Q: A phenylalanine on one of the target's helices sits ringed by binder side chains. What are the two proteins around it like? The target is an LprI-like (lysozyme inhibitor) N-terminal domain-containing protein from Sphingobacteriaceae: MKTNKSKLSTHFTLLLSVALSLTLFCSNSFGQSQFGMNSSAAVNYKQADNELNKVYQTILKEYASKTKFIKNIKTAQRLWLKLRDADLEARFPEKGQYGTAESLCRATYLTSLTRDRIKVLKVWVDGIPEGDVCNGSVKTR

The starting design is an 88-residue minibinder: GDIERIIELVIRLIIAVNRGDPEEAQRLLQELIQYLEEVAPDDQELQDFVNEAIFDTLIAPGSGDITQDDVPAEIRRKFAEFLKRRAQ

Predicted structure:
Amino acid sequence: MKTNKSKLSTHFTLLLSVALSLTLFCSNSFGQSQFGMNSSAAVNYKQADNELNKVYQTILKEYASKTKFIKNIKTAQRLWLKLRDADLEARFPEKGQYGTAESLCRATYLTSLTRDRIKVLKVWVDGIPEGDVCNGSVKTR
Amino acid sequence: GDIERIIELVIRLIIAVNRGDPEEAQRLLQELIQYLEEVAPDDQELQDFVNEAIFDTLIAPGSGDITQDDVPAEIRRKFAEFLKRRAQ
């Protein structure tokens, strides 16, 4: 007797996947207007920027006596800010030509770049386990 | 009126975001979204302007030069300019 369970299970799985996708898509649209999505993205970016600045200032305070490192990390941060802006302009070079969600898209991209930079800088805040021969200027924990 | 309350919510939102108070920022953002839906659900021009005002103050190049004390005046200036343009 062939198992109708395998055909029913496959059909049920496909229907569940489609229903789940539709539910997630509808929930997002139902819960947010275009105004809400654009404004939330701007706020989210500024919160990431605030976190980056907090992490950066923590490093400057904790490592204040490491004069050569402080000079070099300040230089690195200034260059990163220029790169961030250049990356944004490379991604969206034609202001006003990306539709009503352009500000959402710009803020989302800036957030992604900023959170990547936070990960890099957090190494100095968190430190590296003792025994790592490549820790350089990073403190050990 | 409606516009004055929108101005107040936008000002408070920007200050809360800049201060690093994510819970207050989220509450104010949701209140602003709900209020605009209540009083101006079909006023796309106003909604687009409010989005632009928030974006320009939080994100645009040079936005870090605006101090917290300057936020109320800057937002009121933007709204005054918008209302003048719209009255024409």

A: That phenylalanine is target F35, surrounded by L32, I33, L36, Q47, V50 and N51 from the binder's second and third helices. Farther along, binder V17 and L58 meet target V43 and K46. All structures and binding effects here are computed by a predictive model, not measured. Each candidate modifies the baseline, the best design so far.

Q: What does A87Q do in the binder's fourth helix?

A: Predicted binding is essentially unchanged, so the baseline stays. Neither alanine nor glutamine makes lasting contact with the target.

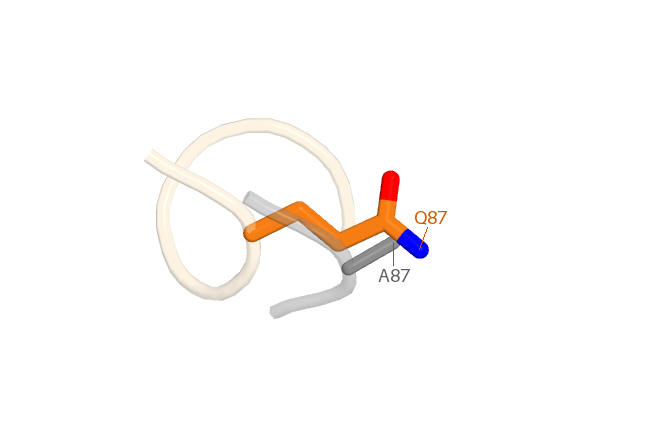
A87Q is shown with the old side chain gray and the new one orange; target residues, blue in other close-ups, are too distant to appear. The close-ups each come from a single predicted structure, whose polar contacts are dashed; a bond that most other predictions lack is treated as absent in the text.

Q: And I54S, in the third helix?

A: It is predicted to be severely damaging. The isoleucine only grazes target F35, S39 and A42, yet with serine the binder has no reliable placement. Such light contacts hardly explain that; perhaps isoleucine also supports the binder's fold.

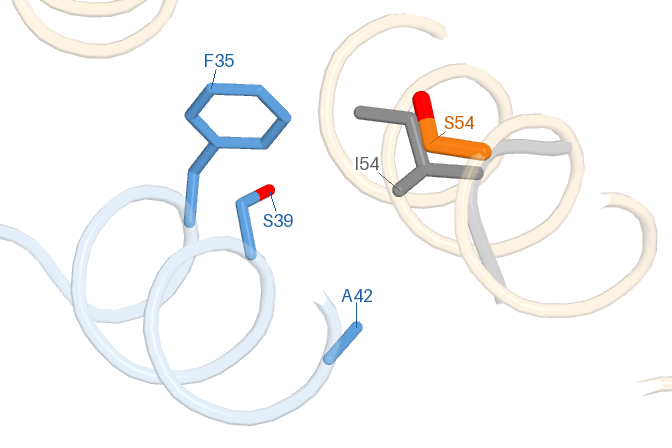
I54S is overlaid on the baseline pose beside target F35, S39 and A42.

Q: How about N51D, a turn earlier?

A: Predicted binding is much weaker. The asparagine rests against target F35 and hydrogen-bonds to its backbone and to S39, while aspartate leaves the complex uncertain. Trading a hydrogen-bond donor for a negative charge probably suits this enclosed spot poorly.

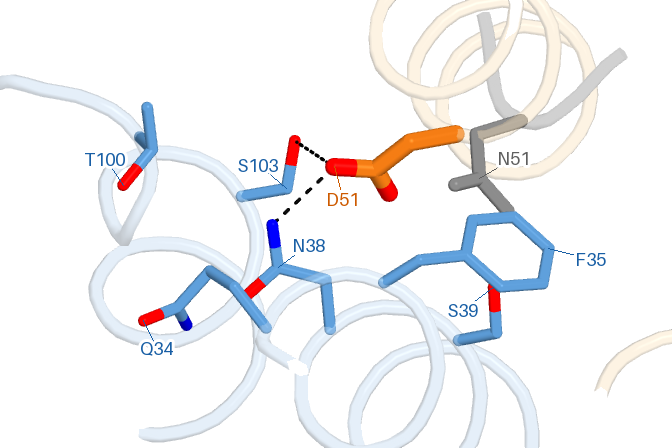
N51D appears with target F35, N38, S39 and S103.

Q: What happens with L29W in the second helix?

A: The predicted effect is strongly negative. Leucine lies against target S39 and S40, and tryptophan yields no dependable binding arrangement. Its large ring may not fit so close to the target helix.

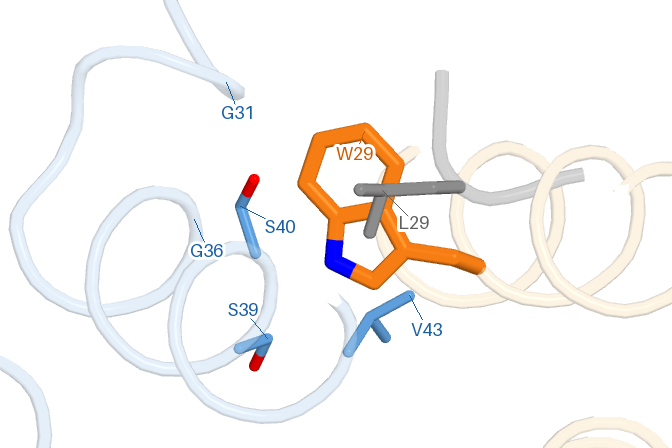
L29W is drawn with target G36, S39, S40 and V43.

Q: And L58Y, in the third helix?

A: It is computed to be unfavorable. Leucine contacts target V43 and K46, whereas the tyrosine candidate cannot be placed with confidence. One possible cost is burying a hydroxyl without a good partner.

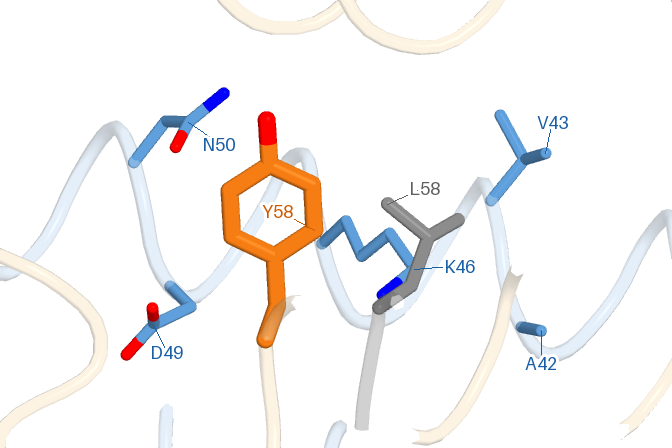
L58Y is shown near target A42, V43, K46 and D49.

Q: What about L29Y?

A: Predicted binding is far weaker. As with tryptophan, leucine's fit against target S39 and S40 gives way to an uncertain pose, again suggesting too much bulk.

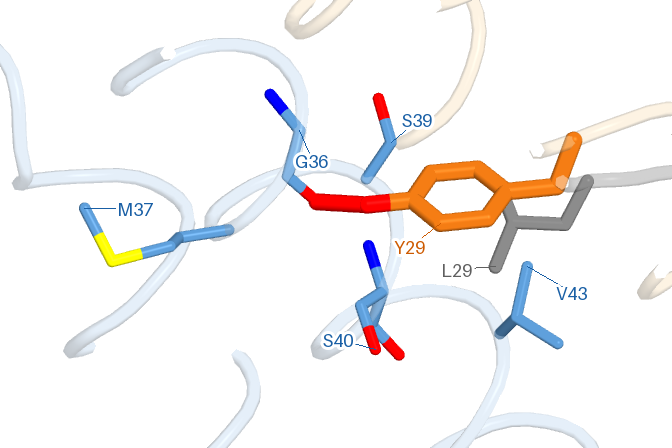
L29Y appears beside target G36, S39, S40 and V43.

Q: How does L29H+N51T fare?

A: The pair is predicted to be damaging. Binder H29 still meets target S39 and S40, and hydrogen-bonds to S39. Binder T51 touches target N38 but lacks asparagine's hydrogen bonds and its contact with F35. That loss may matter, though the two swaps cannot be separated.

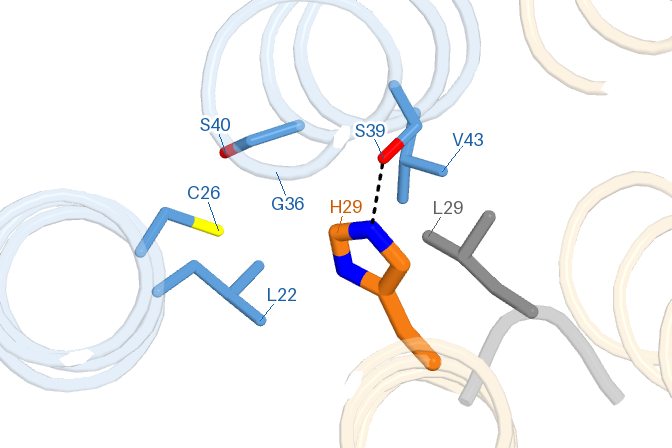
L29H is shown with target G36, S39, S40 and V43.

Q: What does P22N do in the second helix?

A: Predicted binding is stronger, and this becomes the baseline. Proline only brushes target Q47, while asparagine settles against it. A polar amide may suit that glutamine better, and removing proline may also relax the backbone.

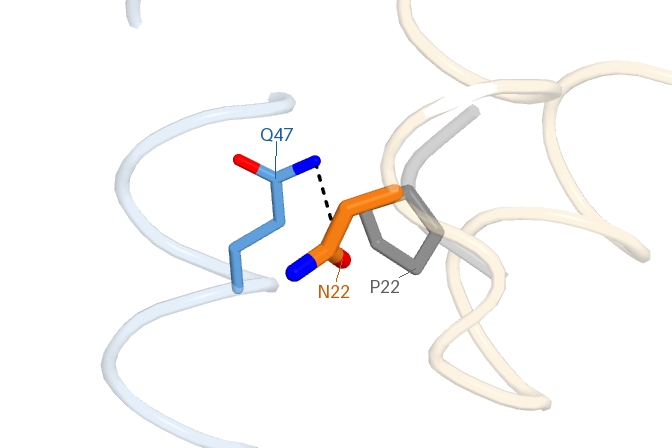
P22N is drawn beside target Q47.

Q: And Q47M+F55M, both in the binder's third helix?

A: The predicted effect is negative. Binder M47 retains target F35, and M55 adds target A42 and A107 to the existing S103 contact. Binder L58 and I59 gain contacts too, but L13 and L29 lose target V43, and N22 loses target Q47. The third helix seems to gain at the others' expense, with neither swap clearly responsible.

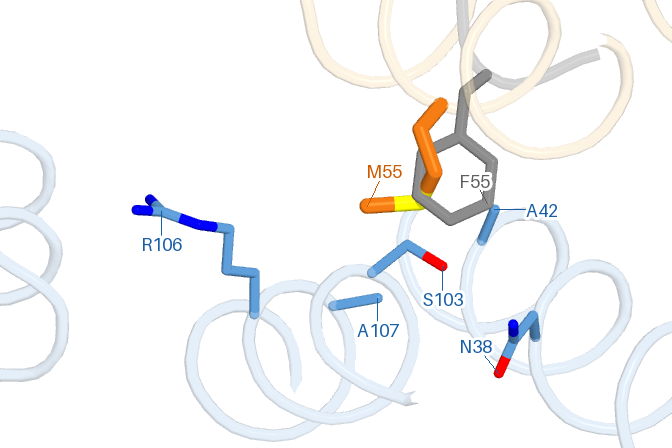
F55M appears among target A42, S103, R106 and A107.

Q: What comes of L29S+Q47I?

A: It is computed to be highly unfavorable, with no trustworthy pose. In the baseline, binder L29 covers target S39, S40 and V43, and binder Q47 flanks target F35. Serine may leave a gap and branched isoleucine may fit badly, but either could dominate.

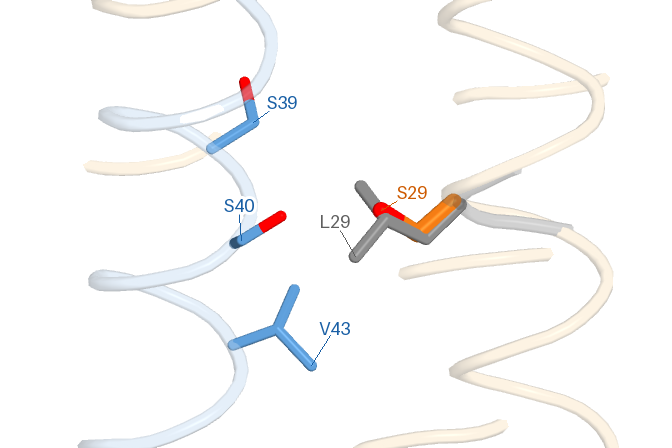
L29S is overlaid on the baseline pose with target S39, S40 and V43.

Q: And the binder's Q47W alone?

A: Predicted binding is much weaker. Tryptophan keeps target F35 and reaches Q32, and binder E52 gains a salt bridge to target K95. However, binder L13 and L29 lose target V43, and I33 loses target G36. The ring plausibly pries those helices away, outweighing the new contacts.

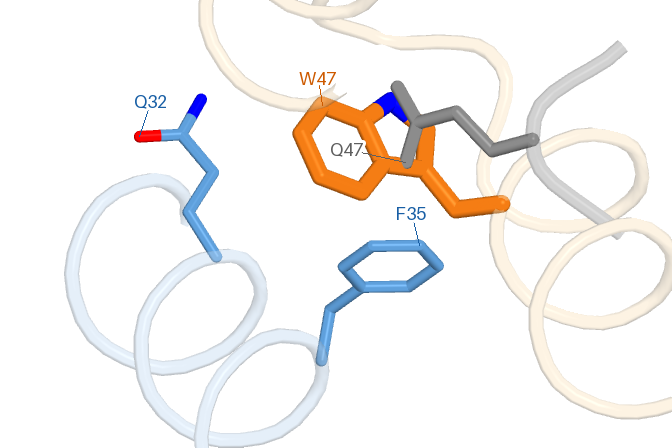
Q47W is shown with target Q32 and F35.

Q: What does L58F do?

A: Predicted binding is far stronger, making this the baseline. Phenylalanine keeps leucine's contacts with target V43 and K46 and extends to A42 and Y45. Binder F55 also gains target R106 and L110, although N22 loses target Q47 and I59 loses target A42. The ring probably fills this largely nonpolar patch without the burden of tyrosine's hydroxyl.

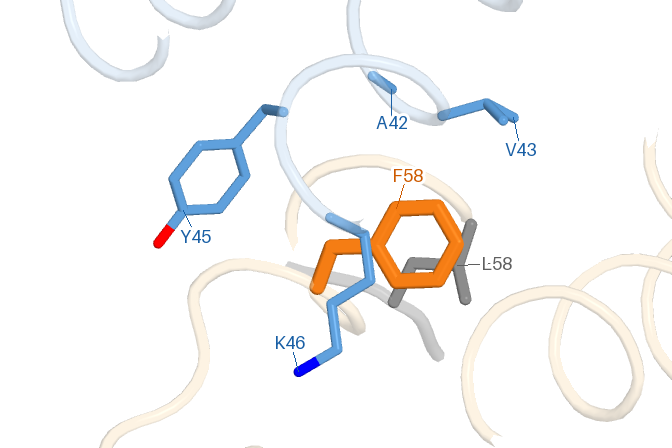
L58F appears with target A42, V43, Y45 and K46.

Q: How about L32D+F58Q, across the second and third helices?

A: Together they are predicted to be very damaging. Binder D32 gives up leucine's contact with target F35, Q58 merely skims target Y45, K46 and D49, and the binder shifts position. Making both hydrophobic sites polar is the likely cause, though their shares are unknown.

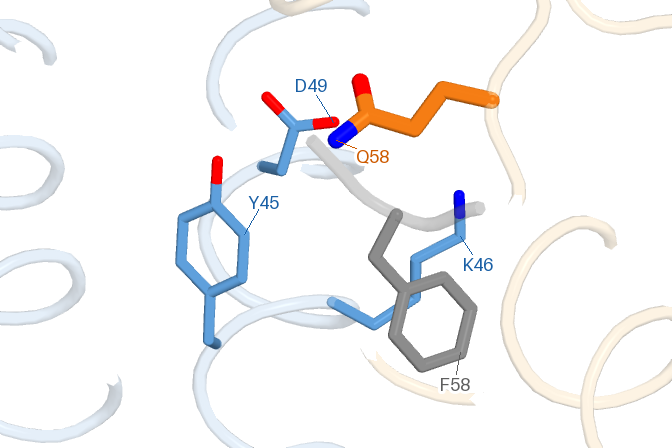
F58Q is shown near target Y45, K46 and D49, with the old binder overlaid on the new pose.

Q: And E37G, in the second helix?

A: It is predicted to be tolerated, without replacing the baseline. Glutamate has no consistent target partner, and glycine only grazes target F30. Binder N51 gains hydrogen bonds to target N38 and the F35 backbone, with no evident net benefit.

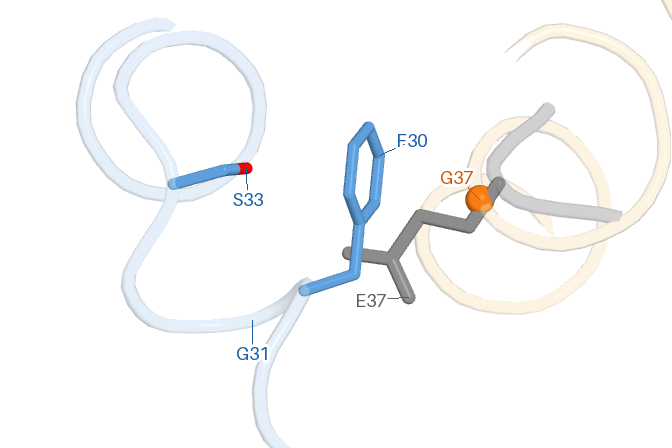
E37G is drawn with target F30, G31 and S33.

Q: What happens with F55L?

A: This swap is predicted to be advantageous and joins the baseline. Leucine keeps target A42, S103, R106 and A107 while releasing L110. Binder N51 gains hydrogen bonds to target N38 and the F35 backbone, and binder E52 meets target K95, though I59 loses target Y45. A compact, branched side chain may let the helix seat better.

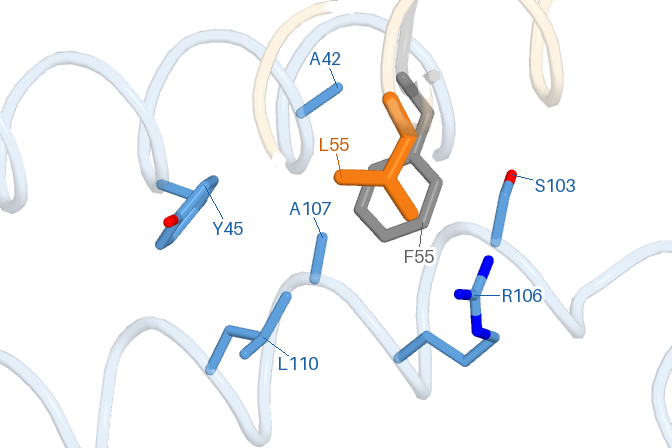
F55L appears among target A42, S103, R106, A107 and L110.

Q: And P61L+G62S, toward the end of the third helix?

A: The predicted effect is positive, and both swaps are carried forward. Neither original residue holds a target contact. Now binder L61 brushes target K46, while S62 hydrogen-bonds to target Y45, D49 and R84. Binder N18 and S63 also bond to target K46 and R84, respectively, as L13 loses target V43. The polar network is a plausible explanation, but replacing proline could contribute too.

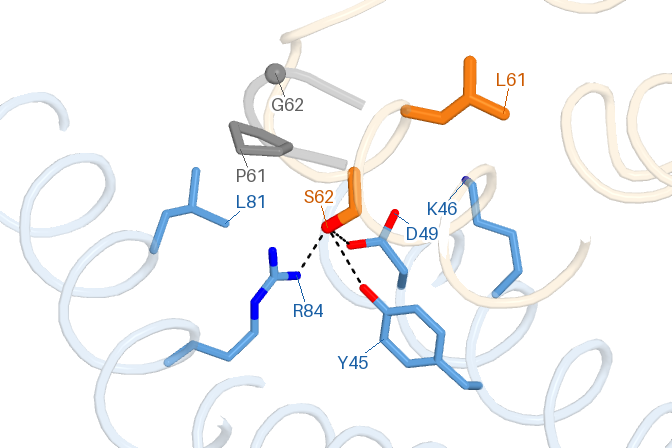
P61L+G62S is shown with target Y45, K46, D49 and R84, with the old binder overlaid on the new pose.

Q: What if F58L restores the leucine now?

A: Predicted binding is about the same, and the baseline keeps F58. Leucine holds target A42 and K46 but not V43 or Y45, while binder I59 picks up Y45. The ring's earlier advantage apparently depends on its surroundings, and the intervening swaps may make it less necessary.

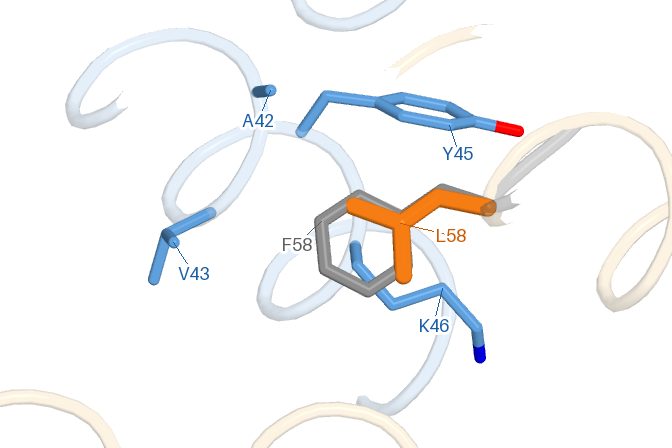
F58L is drawn with target A42, V43, Y45 and K46.

Q: How does I33Q fare in the second helix?

A: The predicted effect is neutral, so I33 stays. Glutamine preserves the contacts with target F35 and G36 and adds hydrogen bonds to S39, S40 and the G36 backbone. Those bonds may only repay the cost of taking an amide out of water.

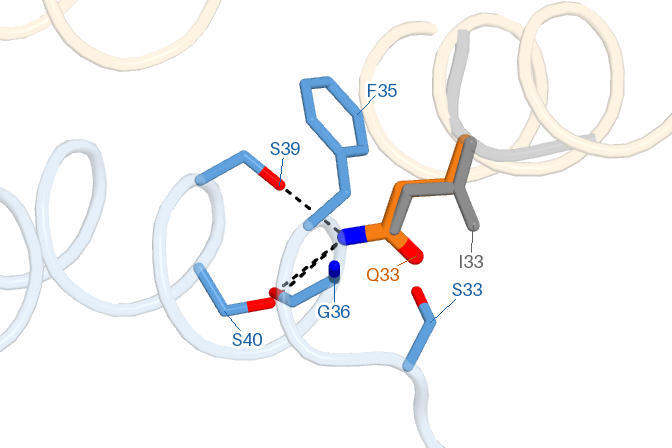
I33Q appears beside target F35, G36, S39 and S40.

Q: And D48Y, in the third helix?

A: It is predicted to be tolerated, leaving the baseline unchanged. Aspartate scarcely reaches target T100, whereas tyrosine lies against target E102 and hydrogen-bonds to it. But binder E52 leaves target K95 and approaches the like-charged E102, and binder Q44 loses target T100. Gains and losses appear to cancel.

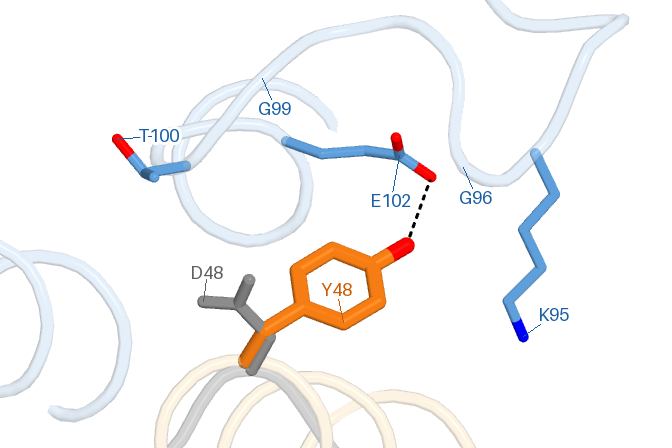
D48Y is shown with target K95, T100 and E102.

Q: Which design comes out best overall?

A: The one carrying P22N+F55L+L58F+P61L+G62S, with a confidently modelled interface and far stronger predicted binding than the start. Its sequence is: GDIERIIELVIRLIIAVNRGDNEEAQRLLQELIQYLEEVAPDDQELQDFVNEAILDTFIALSSGDITQDDVPAEIRRKFAEFLKRRAQ

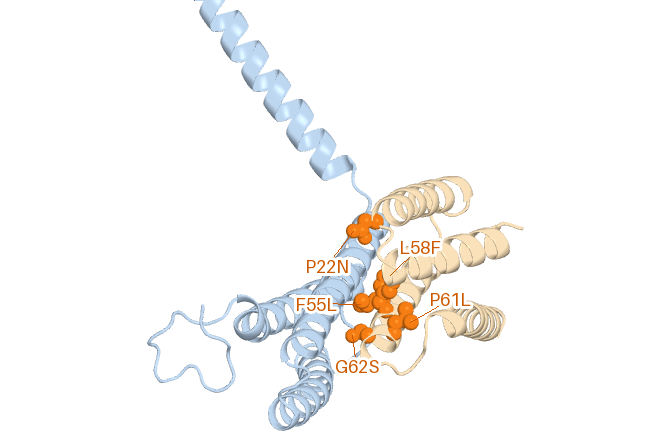
The whole final complex shows the target in pale blue and the binder in pale orange, with side chains that differ from the start as orange spheres.

Q: So what does this target want from a binder?

A: The predictions favor a mostly hydrophobic collar around target F35, made of binder L32, I33, L36 and V50 and edged by the amides of Q47 and N51, with I54 retained nearby. They favor leucine at binder position 29, against target S39 and S40, and at 55, against target A42, S103, R106 and A107. Binder V17 and a nonpolar residue at 58 cover the patch around target V43 and K46; phenylalanine is preferred at 58, though leucine matches it in the final setting.

At the rim, the favored design is polar: binder N22 meets target Q47, S62 bonds to target Y45, D49 and R84, and the acidic E52 and D56 face target K95, with D56 also reaching R106. The predictions argue against large aromatics at binder positions 29 and 47, aspartate at 51, serine at 54, tyrosine at 58, and making 32 and 58 polar together. Added contacts appear to help little when they displace packing elsewhere.